The surface we are looking at combines one face of a helix with neighboring strands and loops, including the very start of the chain, and it mixes hydrophobic side chains with polar ones. It belongs to a DUF2642 domain-containing protein from an unclassified Geomicrobium, and the binder covering it is a nanobody of 123 residues. All structures and binding outcomes here are computed predictions, not experimental measurements.

Here is the target, which may be one domain of the full protein: MTINVNNINSTSLYQLLASLINENVQITTQFGIVIGAVLEVNSDYVVIQETDGALAFVRFTKIEVITDVIE

And here is the starting nanobody: QVQLVESGGGLVQAGGSLRLSCAASGFTSLILSMGWYRQAPGKEREFVAAIKWFSGRTYYADSVKGRFTISRDNAKNTVYLQMNSLKPEDTAVYYCAVSIGPGVLYESDYDYWGQGTQVTVSS

Folding the sequences together gives this model.
Amino acid sequence: MTINVNNINSTSLYQLLASLINENVQITTQFGIVIGAVLEVNSDYVVIQETDGALAFVRFTKIEVITDVIE
Amino acid sequence: QVQLVESGGGLVQAGGSLRLSCAASGFTSLILSMGWYRQAPGKEREFVAAIKWFSGRTYYADSVKGRFTISRDNAKNTVYLQMNSLKPEDTAVYYCAVSIGPGVLYESDYDYWGQGTQVTVSS
């Protein structure tokens, strides 16, 4: 399932990402794609743990698309 | 206006099957989870199954694992409960519920509730 972030407000984005804590997502940004588990959700950014253990800090304003990762 | 329309309940003999449906409409917020609860006479309402809407991850009460399957149709905003190998103990009113928040496992996570559909399993 895919959500275009330009079609939702920041409250809905926060609630969606909070509902996905410990689940894998693909986040499309202006600078590329981040894939990993949602570790932490703050008021204006999300922390993604990539498969190698690296942490990606992604500001809500940079997110364009969120896609589920089917395992 | 928010609506949850449950269907598929009825009378069935033990060992039989039923499929419940719940169609959601009128939501202006993202639906984040849908679930099923049941309440037998003289008992508290109990969790049966839930599905996270975006990821499709499923959760089941121990008493129904292996017998019940929750599924979704995102295009129709509809959740299903396929109930197989039904037992008299499954007799209850089954409620559909929707969460627009992040939780999935607790009754308090669900913001909207259907009117319920009766399932009766005869021995």

Residues are numbered sequentially along each chain, with no antibody numbering scheme. Each mutant carries a substitution in the nanobody and is compared with the template, the best design up to that point.

We begin in CDR1 with L30V. The binder's Leu30 rests against Ile8 and Ser12 of the target, where a loop leads into the helix. The calculation disfavors this mutant, and it gives no reliable placement on the target, so there are no new contacts to read. Valine is shorter and branches closer to the backbone, so it may fail to reach the surface leucine covers.

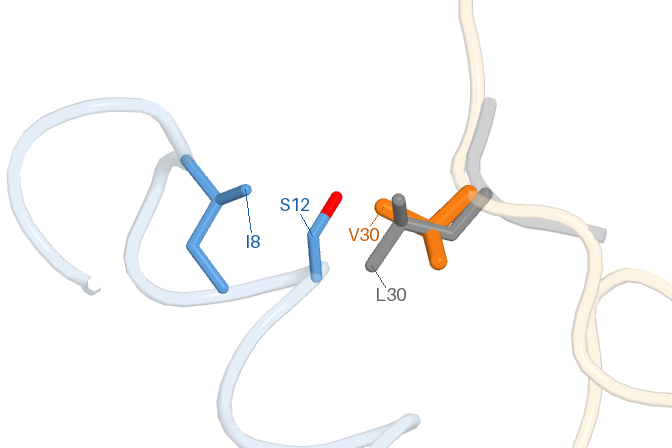
L30V beside the target's Ile8 and Ser12, with the old side chain in gray, the new one in orange and target residues in blue. Throughout, dashed lines are the polar contacts of just the one model drawn; only those that persist from model to model count as bonds in the text.

L30N puts an amide of roughly leucine's shape at that same spot by Ile8 and Ser12. Predicted affinity is lower, and the binding mode is again uncertain. A polar group is probably a poor partner for the hydrocarbon side chain of Ile8.

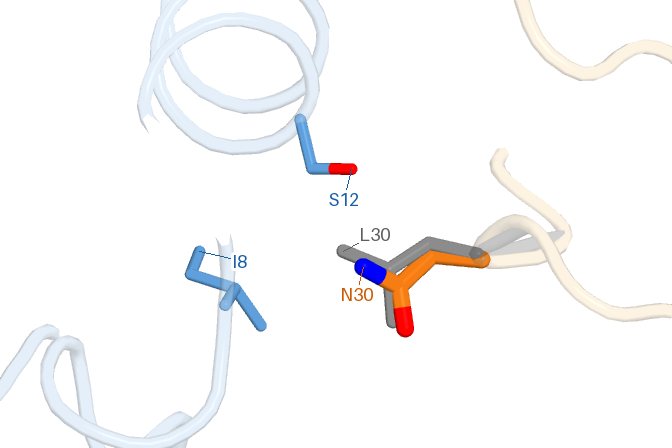
L30N, laid onto the template's pose, with the target's Ile8 and Ser12.

Over in CDR3, G101Q adds a side chain where the binder's glycine only grazes the target's Gln15. The modelled interface is about as good as before, and the template stays. Gln101 finds no consistent partner, although its neighbor Pro102 now leans on Gln15. There seems to be room here, but little for a glutamine to gain.

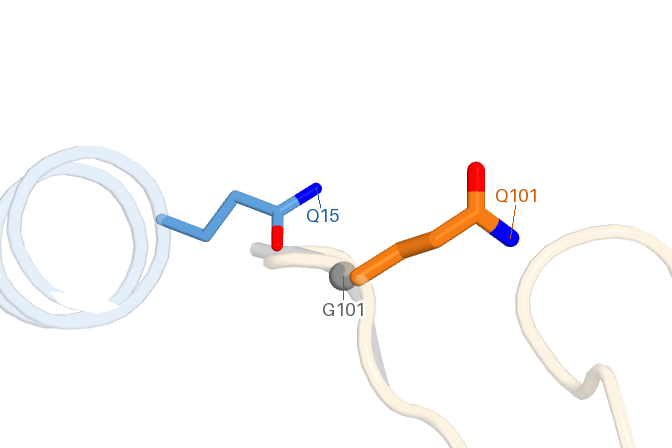
G101Q with the target's Gln15.

With L30F, an aromatic ring replaces the leucine lying on the target's Ile8 and Ser12. This is a poorer predicted binder, with no dependable docking geometry. Since phenylalanine is also hydrophobic, the likely trouble is its size or flat shape.

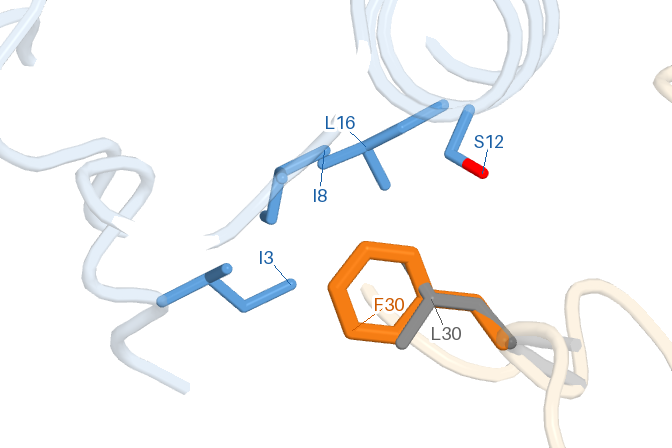
L30F among the target's Ile3, Ile8, Ser12 and Leu16.

Now to CDR2 and S55F. The binder's Ser55 makes a hydrogen bond to Glu23 of the target. The modelled interface deteriorates, and the nanobody's position becomes uncertain. Phenylalanine gives up the hydroxyl and adds considerable bulk, and either could be responsible.

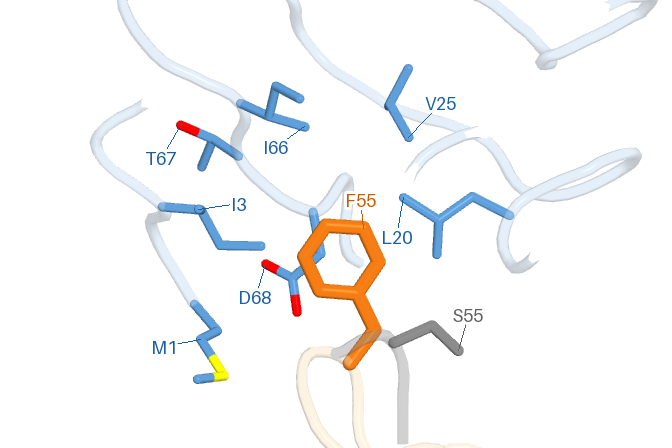
S55F with target residues including Met1, Ile3, Leu20, Val25 and Asp68.

Next door is F54I. The binder's Phe54 nestles among the target's Met1, Thr2 and Ile3, the helix residues Leu16 and Leu20, and the strand residues Ile66, Thr67 and Asp68. The calculation disfavors the mutant and cannot settle on how it sits. Isoleucine presumably cannot span this largely hydrophobic pocket as the ring does.

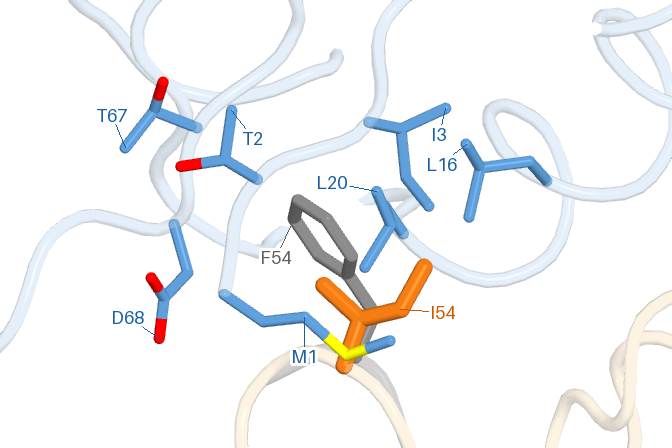
F54I, laid onto the template's pose, with target residues including Met1, Ile3, Leu16 and Leu20.

W53I exchanges the binder's tryptophan, which lies against the target's Met1, for a smaller aliphatic residue. Predicted affinity is higher, and this mutant becomes the template. Ile53 still covers Met1, while Phe54 loses its contact with Thr2. The contacts do not explain the gain, though a compact side chain may be easier to accommodate beside the end of the target chain.

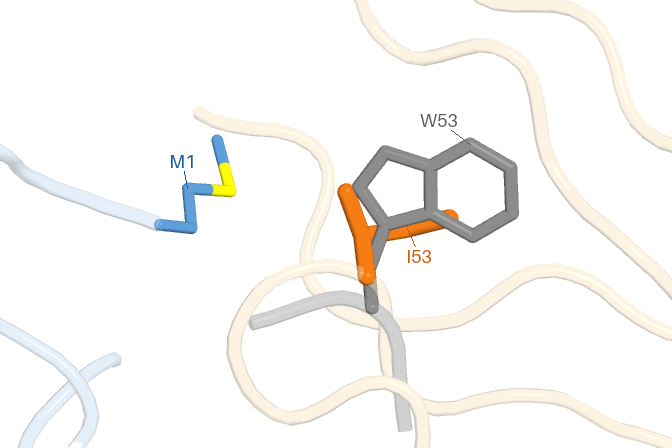
W53I with the target's Met1.

On that background, F54L places leucine where the ring meets the target's Met1, Ile3, Leu16, Leu20 and the strand from Ile66 to Asp68. It is a far poorer predicted binder, and no trustworthy arrangement of the complex emerges. As with isoleucine, hydrophobic character without the breadth of a ring appears insufficient.

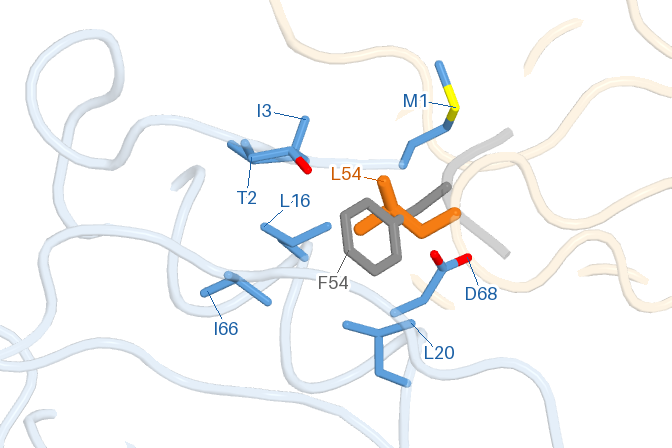
F54L with target residues including Ile3, Leu16, Leu20 and Ile66.

S55T adds a methyl group to the serine that hydrogen-bonds to the target's Glu23. The calculation favors it, so Thr55 joins Ile53 in the template. The threonine only brushes Leu20, Glu23 and Asp68, and the hydrogen bond is gone. Elsewhere, the salt bridge to Glu23 passes from the binder's Lys52 to its Arg57, and the backbone of Leu30 gains a hydrogen bond to the target's Ser12. The benefit may come from a small reseating of the nanobody. It also suggests that bulk, more than the lost hydrogen bond, counted against phenylalanine here.

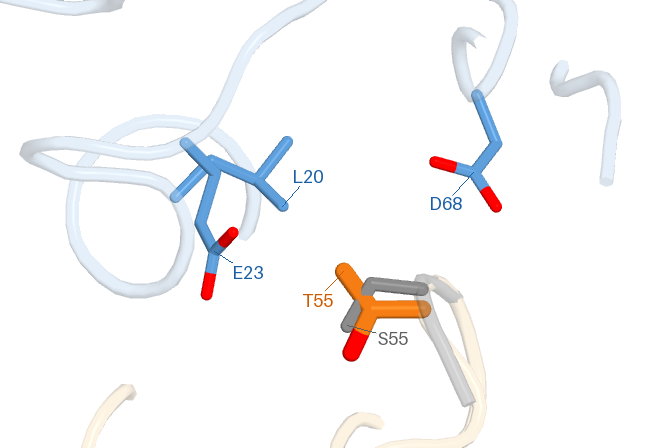
S55T with the target's Leu20, Glu23 and Asp68.

Back in CDR1, L32I rearranges the branching of a leucine that sits on the target's helix at Gln15 and Leu16. The modelled interface improves, and Ile32 is carried forward. It touches the same residues, so the contacts offer no explanation. Isoleucine may fit the helix more snugly or hold the loop in a more suitable shape.

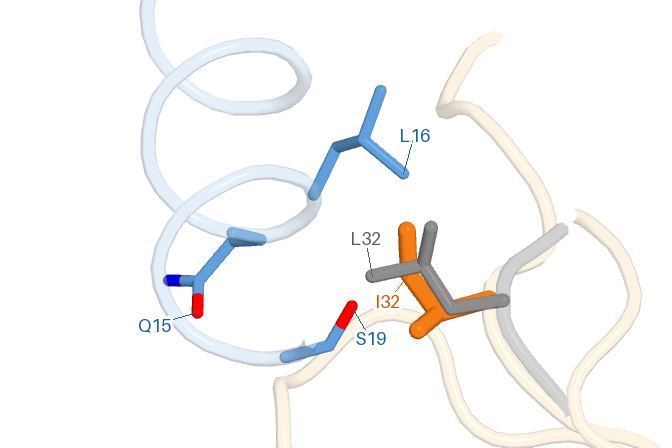
L32I with the target's Gln15, Leu16 and Ser19.

R57K swaps one positive side chain for another at the CDR2 position now forming a salt bridge with the target's Glu23. Predicted affinity is essentially unchanged, and we keep arginine. Lys57 preserves the salt bridge and also lies against the glutamate, which suggests that either cation can do the job.

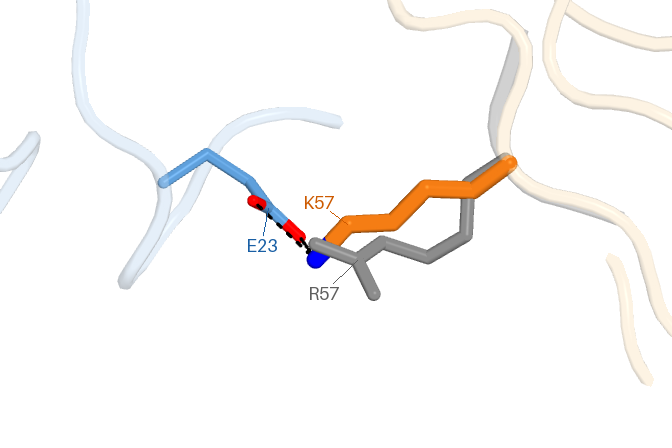
R57K with the target's Glu23.

F54Y adds a hydroxyl to the ring in the pocket around the target's Ile3, Leu16, Leu20 and Ile66, a ring that in this template touches Thr2 again. The calculation strongly disfavors it and leaves the binding mode unresolved. The pocket probably lacks either the space for that hydroxyl or a polar partner to compensate for burying it.

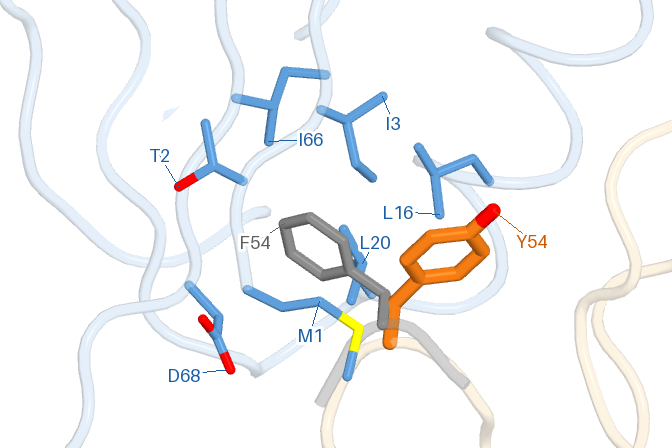
F54Y with target residues including Ile3, Leu16, Leu20 and Ile66.

S29N lengthens a CDR1 serine that makes only glancing contact with the target's Ser12. This is a better predicted binder, and it takes over as the template. Asn29 lightly touches both Asn9 and Ser12. A longer polar side chain may suit this polar edge of the site, though such faint contacts make that a tentative explanation.

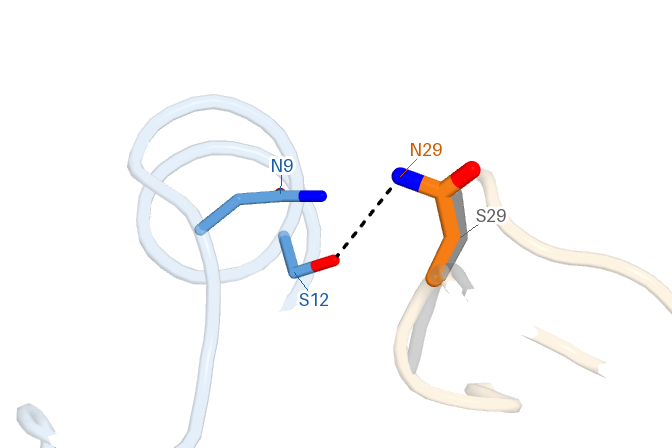
S29N with the target's Asn9 and Ser12.

F54L now comes up again, in a template that has since acquired Thr55, Ile32 and Asn29, with the ring still lodged between the target's N-terminus, helix and strand. Predicted affinity is much lower. This time we can read the contacts: Leu54 keeps Met1, Ile3, Leu16, Leu20 and Asp68, but loses Thr2, Ile66 and Thr67. The binder's Lys52 regains its salt bridge to Glu23, which evidently does not compensate. Leucine seems to fill only part of the pocket, falling short on the strand side.

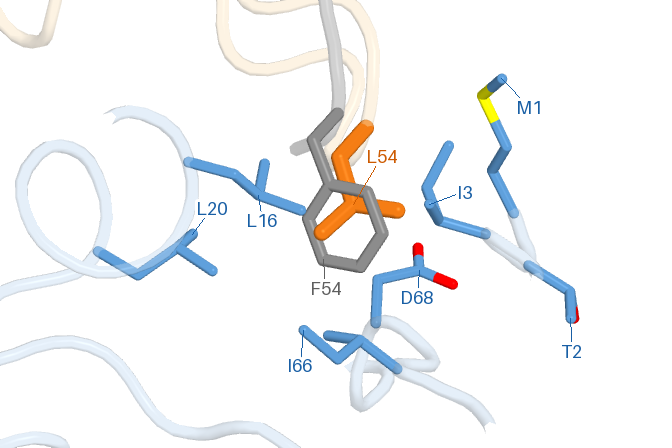
F54L in the updated template, with target residues including Thr2, Ile3, Leu16, Leu20 and Ile66.

In CDR3, I100T puts a smaller, polar residue in place of an isoleucine that scarcely reaches the target's Gln15. The calculation finds little to choose between them, and Ile100 stays. Threonine makes the same marginal contact, so a hydrophobic group here probably contributes little directly.

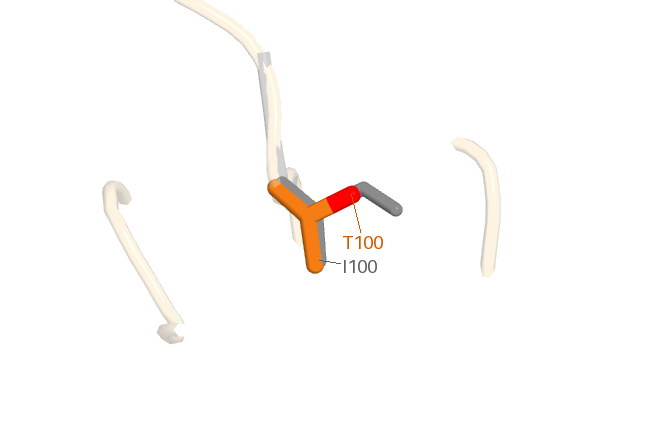
I100T, with no target residue near enough to be drawn.

I100Y puts a large aromatic residue at that position on the fringe of Gln15. The modelled interface deteriorates. Tyrosine also just skims Gln15, so the contacts do not account for the loss. The ring might disturb the nanobody's own CDR3 loop.

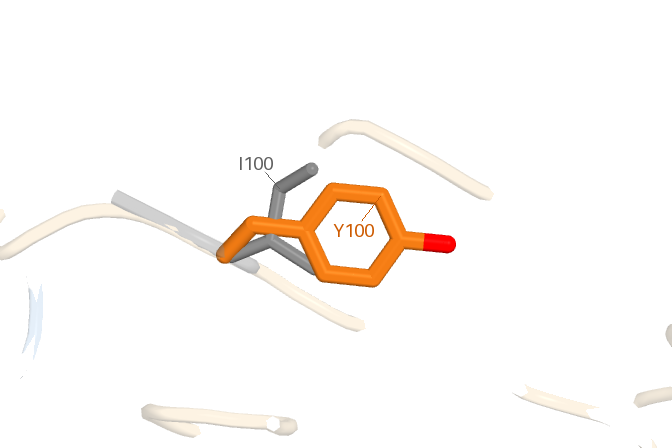
I100Y, with no target residue near enough to be drawn.

Then L30P. In the present template, the binder's Leu30 lies against the target's Ile8 and Leu16, and its backbone hydrogen-bonds to Ser12. The mutant is strongly disfavored by the calculation. Pro30 touches Ile8 and Ser12, but both the Leu16 contact and the hydrogen bond disappear. Proline has a short reach, lacks a backbone NH and constrains the loop, and any of these could contribute.

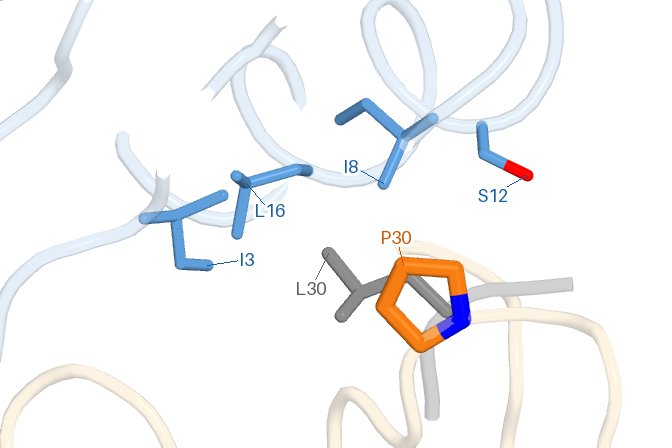
L30P among the target's Ile3, Ile8, Ser12 and Leu16.

N29T replaces the asparagine that brushes the target's Asn9 and Ser12. Predicted affinity is lower. Thr29 retains only a light touch on Ser12, just as the original serine did. That fits the idea that asparagine's reach toward Asn9 helps, although the backbone preferences of these residues could matter too.

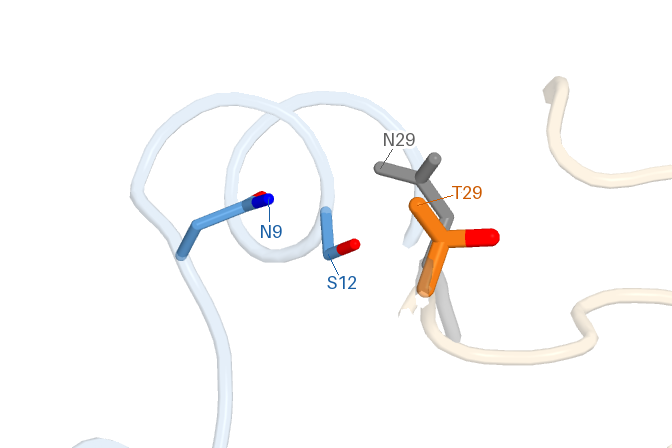
N29T with the target's Asn9 and Ser12.

I32T keeps the branching of the isoleucine seated on the target's Gln15 and Leu16, but makes it smaller and polar. The result is a poorer predicted binder. Thr32 makes only weak contact with Gln15, Leu16 and Ser19, while the salt bridge from Lys52 to Glu23 reappears. Branching alone seems insufficient, and the helix probably needs the hydrophobic volume that leucine and isoleucine both supply.

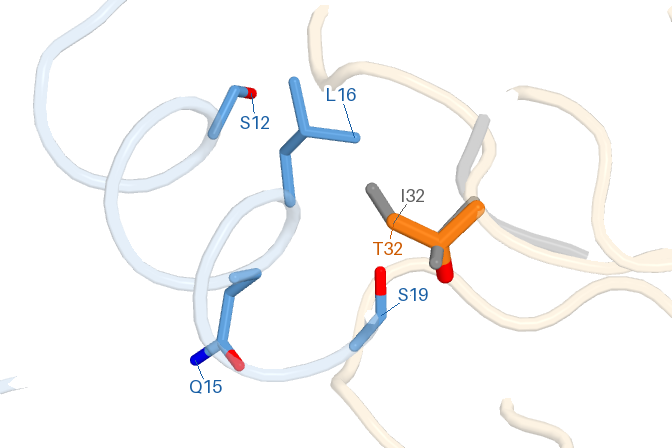
I32T with the target's Ser12, Gln15, Leu16 and Ser19.

The best design overall therefore carries S29N/L32I/W53I/S55T. It is a far better predicted binder than the starting nanobody, and its interface is modelled with confidence.

Its sequence is: QVQLVESGGGLVQAGGSLRLSCAASGFTNLIISMGWYRQAPGKEREFVAAIKIFTGRTYYADSVKGRFTISRDNAKNTVYLQMNSLKPEDTAVYYCAVSIGPGVLYESDYDYWGQGTQVTVSS

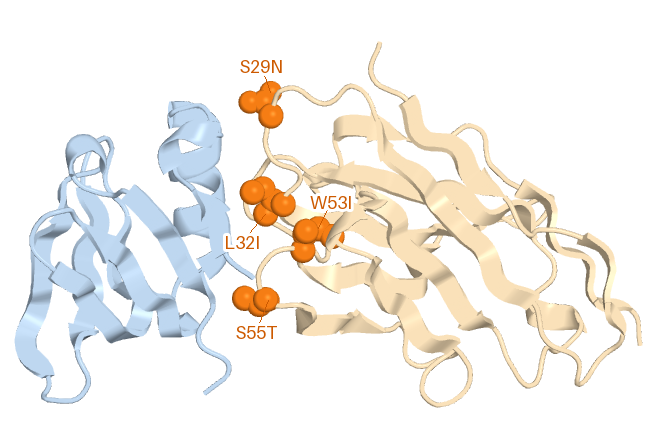
The whole final complex, with the target in pale blue, the binder in pale orange and the side chains that differ from the start as orange spheres.

So what does this target want from a binder? Above all, the predictions favor phenylalanine at binder position 54, filling the pocket between the target's N-terminus, Leu16, Leu20 and the strand from Ile66 to Asp68. They favor aliphatic residues around it: leucine at 30 against Ile8 and Leu16, with its backbone bonded to Ser12, isoleucine at 32 on Gln15 and Leu16, and isoleucine at 53 on Met1. The binder's Lys52 hydrogen-bonds to the backbone of the target's Ser19, and its Pro102 rests on Ala18 and Ser19, though neither position was varied.

At the edges, the calculations prefer modest polar side chains, asparagine at 29 and threonine at 55. They accept arginine or lysine at 57, and tolerate threonine at 100 or glutamine at 101 without a gain. Salt bridges to the target's Glu23 come and go, and the one from Lys52 is no guide to a better design.

The predictions argue against aliphatic replacements or an added hydroxyl at 54, against shorter, polar or aromatic residues or proline at 30, against threonine at 29 or 32, and against bulky rings at 55 or 100. What they favor is a close hydrophobic fit, refined by mostly conservative substitutions around a well-seated phenylalanine.